An aspartate on a loop of Cas2, a CRISPR-associated protein from Alphaproteobacteria, draws an unusual crowd: five residues of our starting nanobody reach for it at once. Cas2 is the target here, and the nanobody is the binder.

Target sequence: MAYFMINYDLEKSKDYQKLITELERLGAAKAALSSWFVELDNTTSEVRDHLSGFVDDDDILIVTAFITKPRYTRMKTPGHNWLNDRFN

Starting binder: DVQLVESGGGSVQAGGSLRLSCAASGKTDGLNAMGWFRQAPGKEREGVAAGNRRSGRTYYADSVKGRFTVSLDNAENTVYLQMNSLKPEDTALYYCAAAYLLTRLWTLPANYDYWGQGTQVTVSS

The two are predicted to dock like this:
């Protein structure tokens, strides 16, 4: 299993509900308005390739693999709990 | 645009062995996660085993650990389930499933993108 942070950028009138629904289906945890954590047995490219099907061609989607615990000042509760369950 | 076809089901006495196969065809690029589910009459579909063909990692339900083995043949887009030491409670319709991404919740049917039609396994006492 590997850890990924998923980031996207909301354009003015864009609806990212397709991506959000898929992230929820995958068991991802919301860390911020447009940032999620997810645990998958996949490469970073496989994650990007699959999730790109849930956004438009002009949307921003960033997939980052990480090993060490991210540092933060504030975070949405699901993301905070997700990190604590995996990093103590 | 993706089809999964299971084979290898049948009837066997308790203690026996069966080997299930699932062949994937169509647009299978990126479809690296494969899993096996089963459903007995009157019961919910349950996850049995899963694996990722790139990492080679495999996952098993506690009820089948040590008896069942998943293997993947990347050259032929085929996944196998070797079932040894079969018990009457293993009797079920066995389904192959495939996904682009494999989650820690590999036992949830909703996490799989494609499904086969199933193959019957019957284990008699």
């Amino acid at each position: 299993m590997a850890y990924f942070m998923i980031n996207y950028d909301l354009e003015k009138s864009k609806d990212y509900q397709k991506l959000i629904t898929e992230l929820e289906r995958l068991g991802a945890a919301k860390a911020a308005l447009s940032s999620w954590f997810v645990e998958l047995d996949n490469t970073t490219s496989e994650v990007r390739d699959h999730l790109s099907g849930f956004v438009d061609d002009d949307d921003i989607l960033i997939v980052t693999a990480f090993i060490t615990k991210p540092r933060y000042t504030r975070m949405k509760t699901p993301g905070h709990n997700w990190l604590n369950d995996r990093f103590n | 645009d993706v089809q999964l076809v299971e084979s290898g089901g049948g009837s066997v006495q308790a203690g026996g062995s069966l080997r299930l196969s699932c062949a994937a065809s169509g647009k299978t690029d990126g479809l690296n996660a494969m899993g096996w589910f089963r459903q007995a009459p009157g019961k919910e579909r349950e996850g049995v085993a899963a694996g990722n063909r790139r990492s080679g990692r495999t996952y098993y339900a506690d009820s089948v650990k040590g008896r069942f083995t998943v293997s993947l043949d990347n050259a032929e887009n085929t996944v196998y389930l070797q079932m040894n030491s079969l018990k009457p409670e293993d009797t079920a319709l066995y389904y192959c499933a495939a996904a682009y991404l494999l989650t820690r919740l590999w036992t949830l049917p909703a996490n799989y993108d494609y499904w086969g039609q199933g193959t019957q396994v019957t284990v008699s006492s």

Residues are numbered sequentially along each chain, not by an antibody scheme. The structures are models, and every verdict on binding comes from computation rather than measurement.

That aspartate is the target's D41. It meets N52, S55, R57 and Y59 from the binder's CDR2 loop, along with L102 from CDR3. Nearby, the target's L26, L40, N42, V47 and H50 surround binder L101, while target R25, E39 and E46 each form a salt bridge with the binder. Each variant below makes one or two replacements in the baseline, meaning the best design so far.

## Variant 1: R54K+R104W

Would R54K+R104W bind the target better or worse than the starting design?

Result: Better, the prediction says, and this becomes the baseline.

In CDR2, R54 packs against the target's E46 and forms a salt bridge with it, whereas lysine hardly reaches it. In CDR3, tryptophan gives up R104's salt bridge to target E39, keeps the packing against M1 and E39, and adds a backbone-to-backbone hydrogen bond with E39. The design improves despite losing two salt bridges, but neither replacement can claim the credit alone.

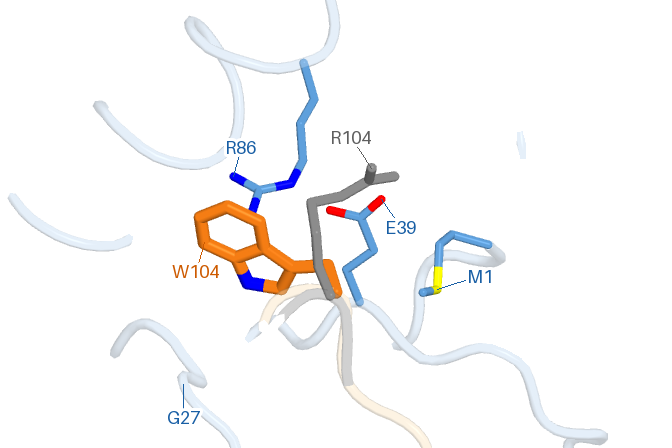
R104W beside target M1, G27, E39 and R86, with the old side chain in gray, the new one in orange and target residues in blue. Each close-up shows one of several predicted models, with close polar atoms joined by dashes; the text follows the consensus of the predictions, so the two can differ.

## Variant 2: S55Y

Would S55Y outcompete the baseline for the target?

Result: No, it is predicted to lose, so S55 stays.

This small CDR2 serine hydrogen-bonds to the target's D41. Tyrosine loses that bond and rests against target T43 instead. It also carries a hydroxyl, but probably holds it too far out to serve the aspartate.

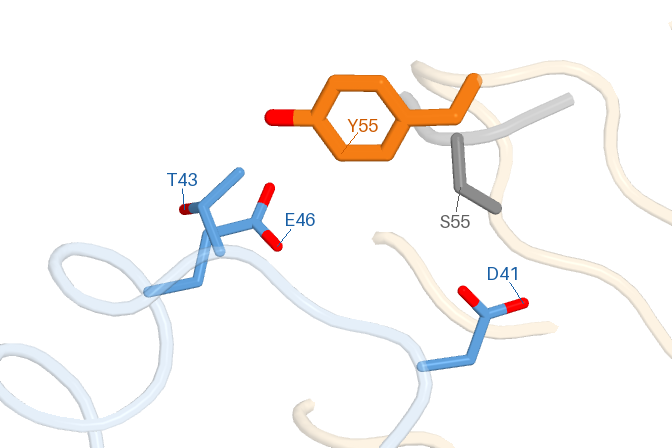
S55Y with target D41, T43 and E46.

## Variant 3: Y112W

Could Y112W give the binder a tighter hold?

Result: Yes, the modelled hold is tighter, and W112 joins the baseline.

Both tyrosine and tryptophan only graze the target's R25, so the contacts don't explain the gain. The larger ring might help support CDR3, though that is a guess.

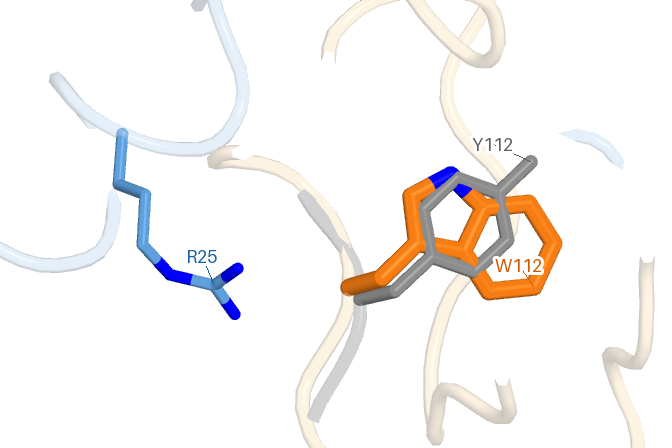
Y112W near target R25.

## Variant 4: W104R

Would I regret ordering W104R?

Result: Not really, since predicted binding is about the same. The baseline keeps W104.

Arginine recovers the salt bridge to target E39 but loses the backbone bond to it and the packing against M1. It also brings its positive charge near the target's R86. These effects may roughly cancel.

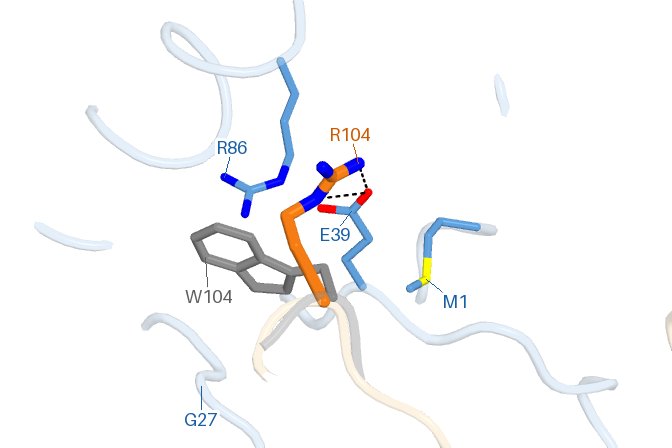
W104R among target M1, G27, E39 and R86.

## Variant 5: L101V+N111R

Does L101V+N111R bind better or worse than the baseline?

Result: Worse in the prediction, and neither replacement is kept.

Valine, a carbon shorter than leucine, retains four of its target neighbors but no longer reaches V47. Further along CDR3, N111's backbone bond to target R25 gives way to arginine bonding with the backbones of R25 and L26 and lying against L26. Binder N32 and Y100 also lose their hydrogen bonds to target E46 and N42. Either replacement could be responsible.

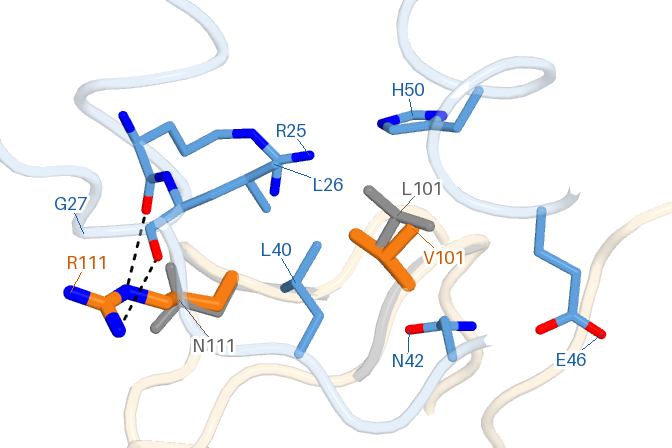
L101V+N111R with target residues including R25, L26, L40, N42 and H50.

## Variant 6: Y100F

Would Y100F beat the baseline to the target?

Result: Probably not, as the models look evenly matched. Y100 stays.

Phenylalanine preserves this CDR3 residue's packing against target H50 and its backbone bond to N42, although binder L101 slips away from target V47. The tyrosine hydroxyl appears dispensable.

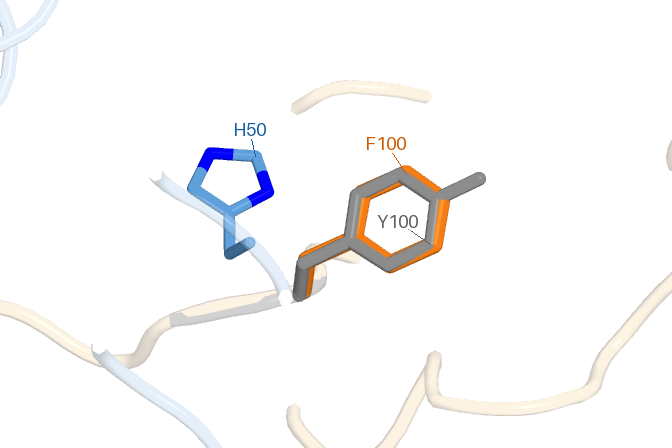
Y100F next to target H50.

## Variant 7: L102H

Could L102H tighten the binder's grip?

Result: No, the predicted grip is far looser, so L102 remains.

Histidine makes the same contacts as leucine, packing against target D41 and bonding through its backbone to D41 and N42. The changes show up in CDR2: binder N52 gains packing against D41, but R57 and Y59 lose theirs, and Y59 also leaves target M1. A rigid, polar ring may disturb the crowded arrangement around the aspartate.

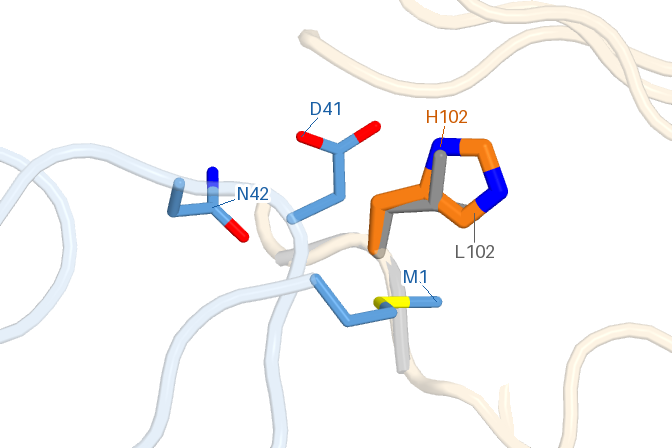
L102H with target M1, D41 and N42.

## Variant 8: L101F

Is L101F an order I'd regret?

Result: Probably, because computed binding gets far worse. L101 stays.

Leucine nestles among the target's L26, L40, N42, V47 and H50. With phenylalanine, the binder finds no reliable placement, so there are no new contacts to interpret. The ring may simply be too bulky for this pocket.

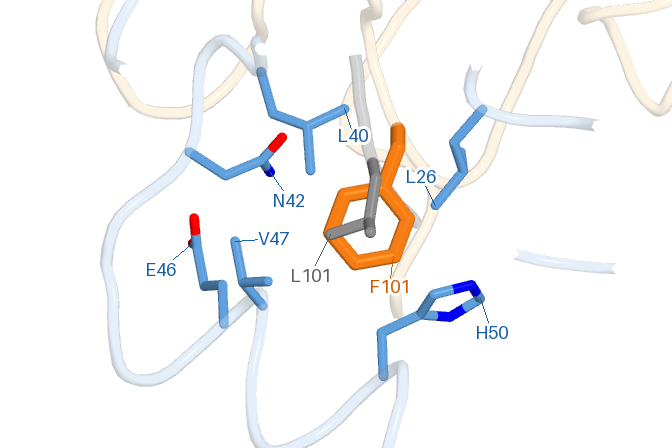
L101F with target L26, L40, N42, E46, V47 and H50.

## Variant 9: L101I

Would L101I bind better or worse than the baseline?

Result: Neither, with predicted binding about the same. The baseline is unchanged.

Isoleucine keeps contact with target L26, L40 and H50 but misses N42 and V47. CDR3 adjusts around it: Y100 leaves target H50, T103 trades packing on target L40 for a bond to the L26 backbone, and L105 meets target G27. Matching leucine's size and greasiness seems to be enough.

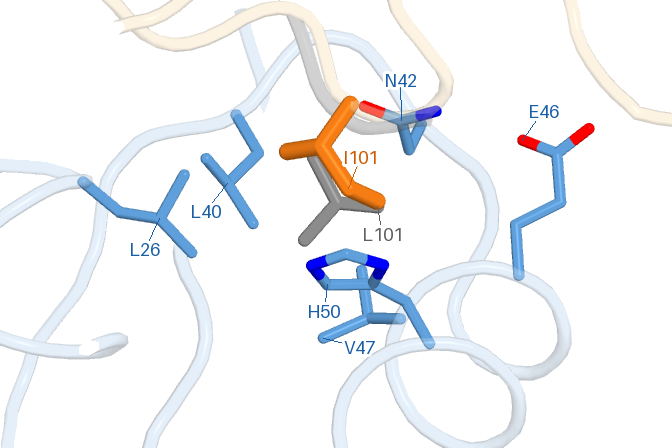
L101I with target L26, L40, N42, E46, V47 and H50.

## Variant 10: A110K

Would A110K outcompete the baseline?

Result: Probably not, since the prediction puts them level. A110 stays.

This CDR3 position bonds to target R25 through its backbone, which lysine does just as alanine does. Binder T103 again swaps packing on target L40 for a bond to the L26 backbone, with no evident benefit.

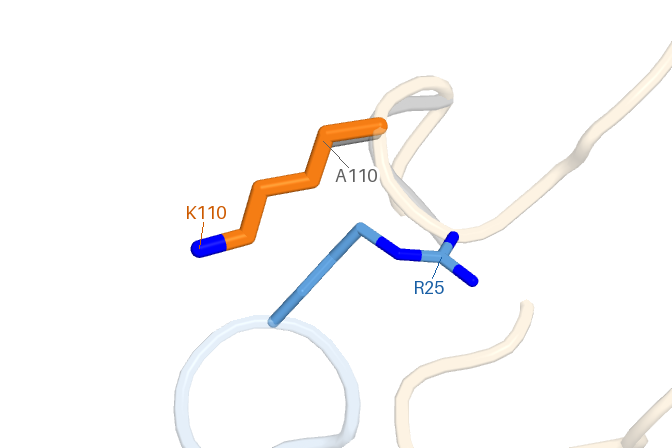
A110K near target R25.

## Variant 11: L101A

Could L101A give a firmer hold on the target?

Result: No, the expected hold is looser, and leucine is retained.

Alanine touches only target L26 and L40, losing N42, V47 and H50, while binder K54 picks up packing against target E46. A lone methyl group probably leaves the pocket underfilled. Alongside the isoleucine and phenylalanine results, this suggests a narrow size preference.

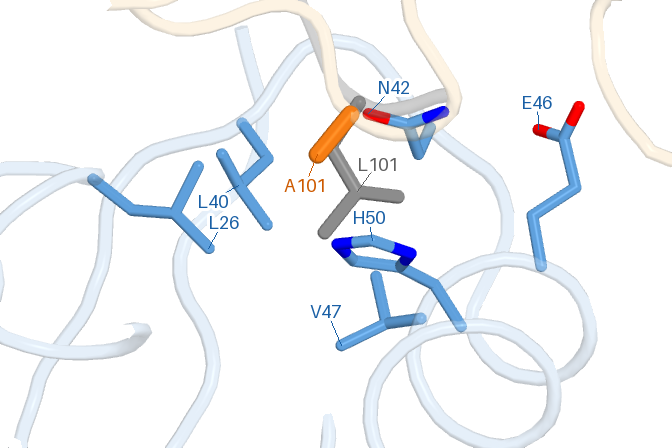
L101A with target L26, L40, N42, E46, V47 and H50.

## Variant 12: N111V

Would I be sorry I ordered N111V?

Result: No, it improves predicted binding, and V111 enters the baseline.

Valine keeps asparagine's backbone bond to target R25. Binder T103 stops packing against target L26 and L40 and hydrogen-bonds to the L26 backbone instead. That bond also appeared in variants 9 and 10 without a gain, so the contacts don't settle the cause. Valine's branched side chain may restrict the loop in a useful way.

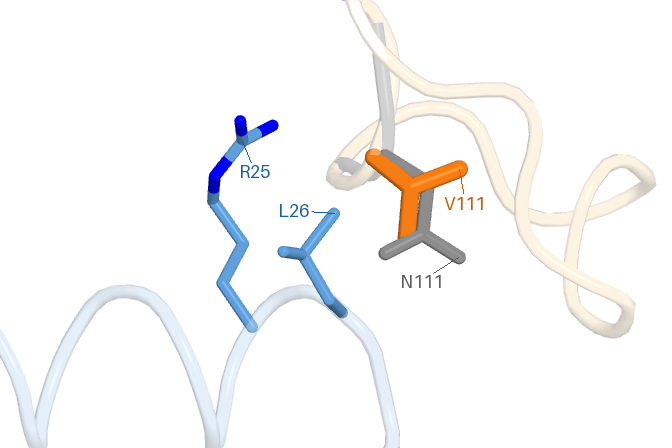
N111V beside target R25 and L26.

## Variant 13: K54R+A110K

Does K54R+A110K bind better or worse than the new baseline?

Result: Neither, as the computed outcome is about the same. Neither replacement is carried forward.

Arginine restores the packing and salt bridge with target E46, which K54 only brushes. At position 110, lysine keeps the backbone bond to target R25. Together, the two bring no visible advantage.

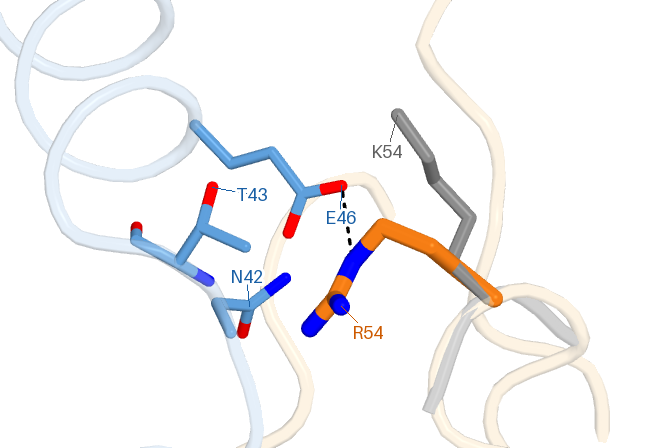
K54R with target N42, T43 and E46.

## Variant 14: W104R

With V111 in place, would W104R outcompete the baseline?

Result: Probably not, because they are predicted to be evenly matched. W104 stays.

This time arginine holds target E39 through packing, the backbone bond and a salt bridge, though it loses tryptophan's contact with M1. Both large side chains seem to suit this spot.

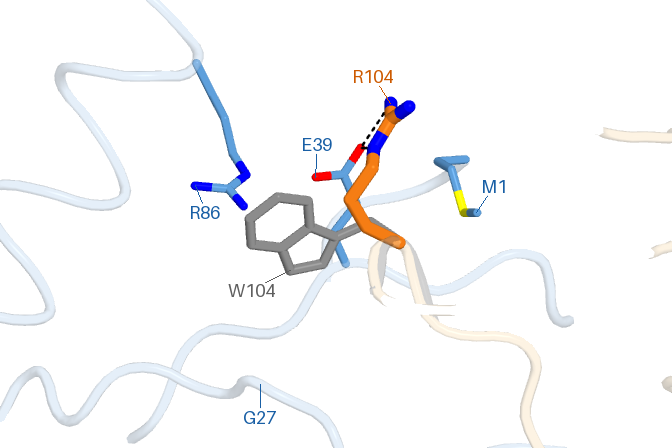
W104R with target M1, G27, E39 and R86.

## Variant 15: K54R

Could K54R alone tighten the hold?

Result: No, the modelled hold stays similar, and K54 remains.

The packing and salt bridge with target E46 return without a gain, perhaps because water competes well for these charges. Each half of variant 1 has now been reversed separately with little effect, albeit in later baselines, so its improvement cannot be pinned on either.

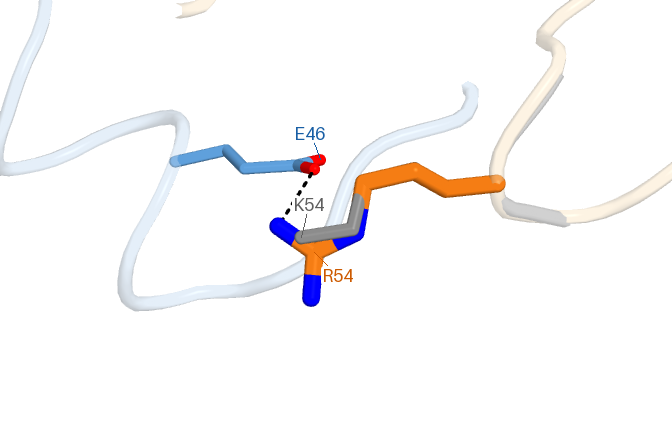
K54R next to target E46.

## Variant 16: T103G

Would I regret putting T103G on order?

Result: Probably, as predicted binding becomes far worse. T103 is kept.

Threonine hydrogen-bonds to the backbone of target L26. Glycine has no side chain to do so and only skims target M1, E39 and L40. Next door, binder W104 loses its packing against M1 and its backbone bond with E39. Glycine probably both removes an anchor and loosens this stretch of CDR3.

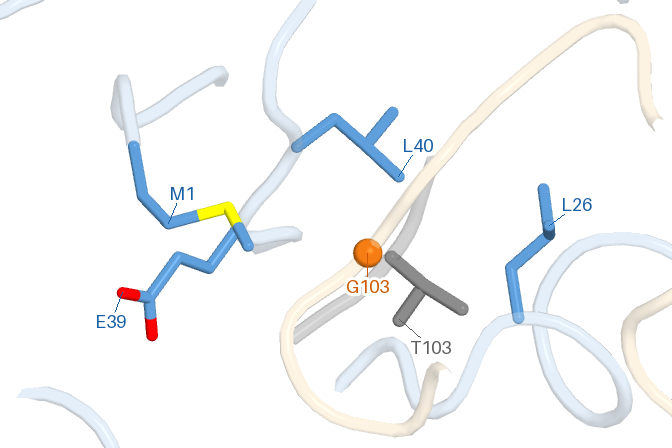
T103G with target M1, L26, E39 and L40.

## Variant 17: A110S

Would A110S bind better or worse than the baseline?

Result: Neither, according to the prediction, so A110 stays.

Serine preserves the backbone bond to target R25, and its added hydroxyl finds no partner on the target.

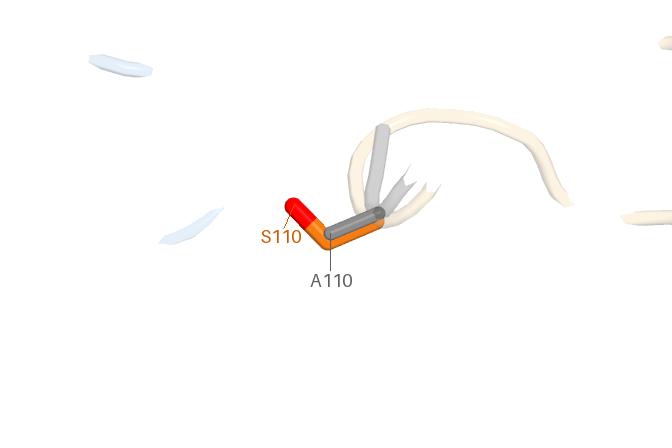
A close-up of A110S, with no target residue near enough to be drawn.

## Variant 18: A110T

Would A110T win a contest with the baseline?

Result: Probably not, with the models suggesting a tie. Alanine remains.

Threonine also makes just the backbone bond to target R25. With four different side chains faring alike, position 110 appears to contribute mainly through its backbone.

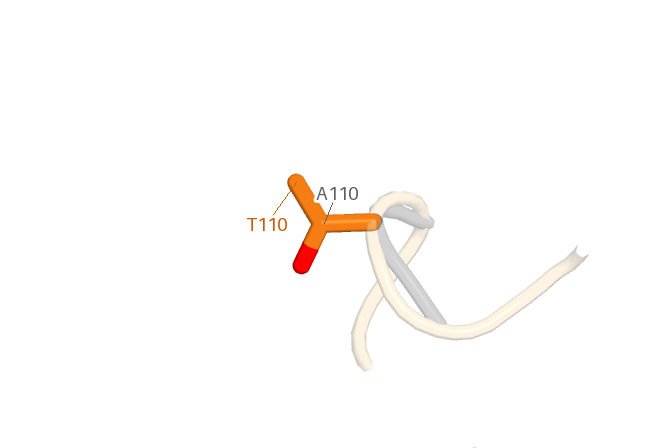
A close-up of A110T, with no target residue within drawing range.

## Variant 19: Y100W

Could Y100W strengthen the binder's hold?

Result: No, the predicted hold is similar, and Y100 stays.

Tryptophan packs against target H50 and keeps the backbone bond to N42, as tyrosine and phenylalanine do. This position seems to have room for any of the three rings.

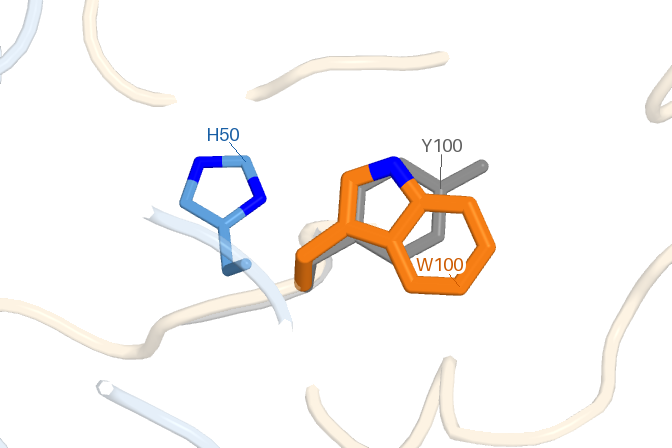
Y100W beside target H50.

## What this target wants

The best design is variant 12, which carries R54K+R104W+N111V+Y112W. It is predicted to bind far better than the starting nanobody, and its interface is modelled with confidence.

Final binder: DVQLVESGGGSVQAGGSLRLSCAASGKTDGLNAMGWFRQAPGKEREGVAAGNRKSGRTYYADSVKGRFTVSLDNAENTVYLQMNSLKPEDTALYYCAAAYLLTWLWTLPAVWDYWGQGTQVTVSS

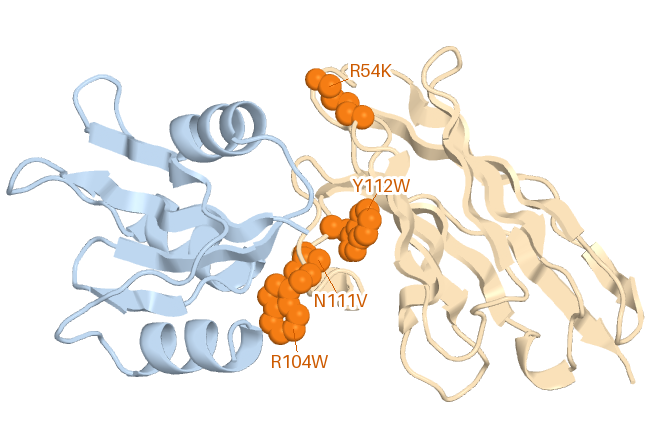
The final complex, with the target in pale blue, the binder in pale orange and side chains that differ from the start as orange spheres.

The predictions favor keeping the center of CDR3 intact. Binder position 101 needs a medium-sized aliphatic side chain, leucine or isoleucine, in the pocket lined by target L26, L40 and H50. Leucine is favored at 102, against target D41, and threonine at 103, bonding to the target's L26 backbone. In CDR2, the small S55 is favored as a partner for D41. Its neighbors N52, R57 and Y59 also hold that aspartate, and binder D113 pairs with target R25, but none of these was varied.

Further out, the predictions favor valine at binder position 111 and tryptophan at 112, for reasons the contacts leave open. They accept any of the three aromatics tried at 100, tryptophan or arginine at 104, lysine or arginine at 54, and a range of side chains at 110. Restoring a salt bridge to target E39 or E46 brings no predicted gain.

The replacements to avoid, by these models, are those that crowd, empty or loosen the center: above all L101F, L102H and T103G, and to a lesser degree L101A and S55Y.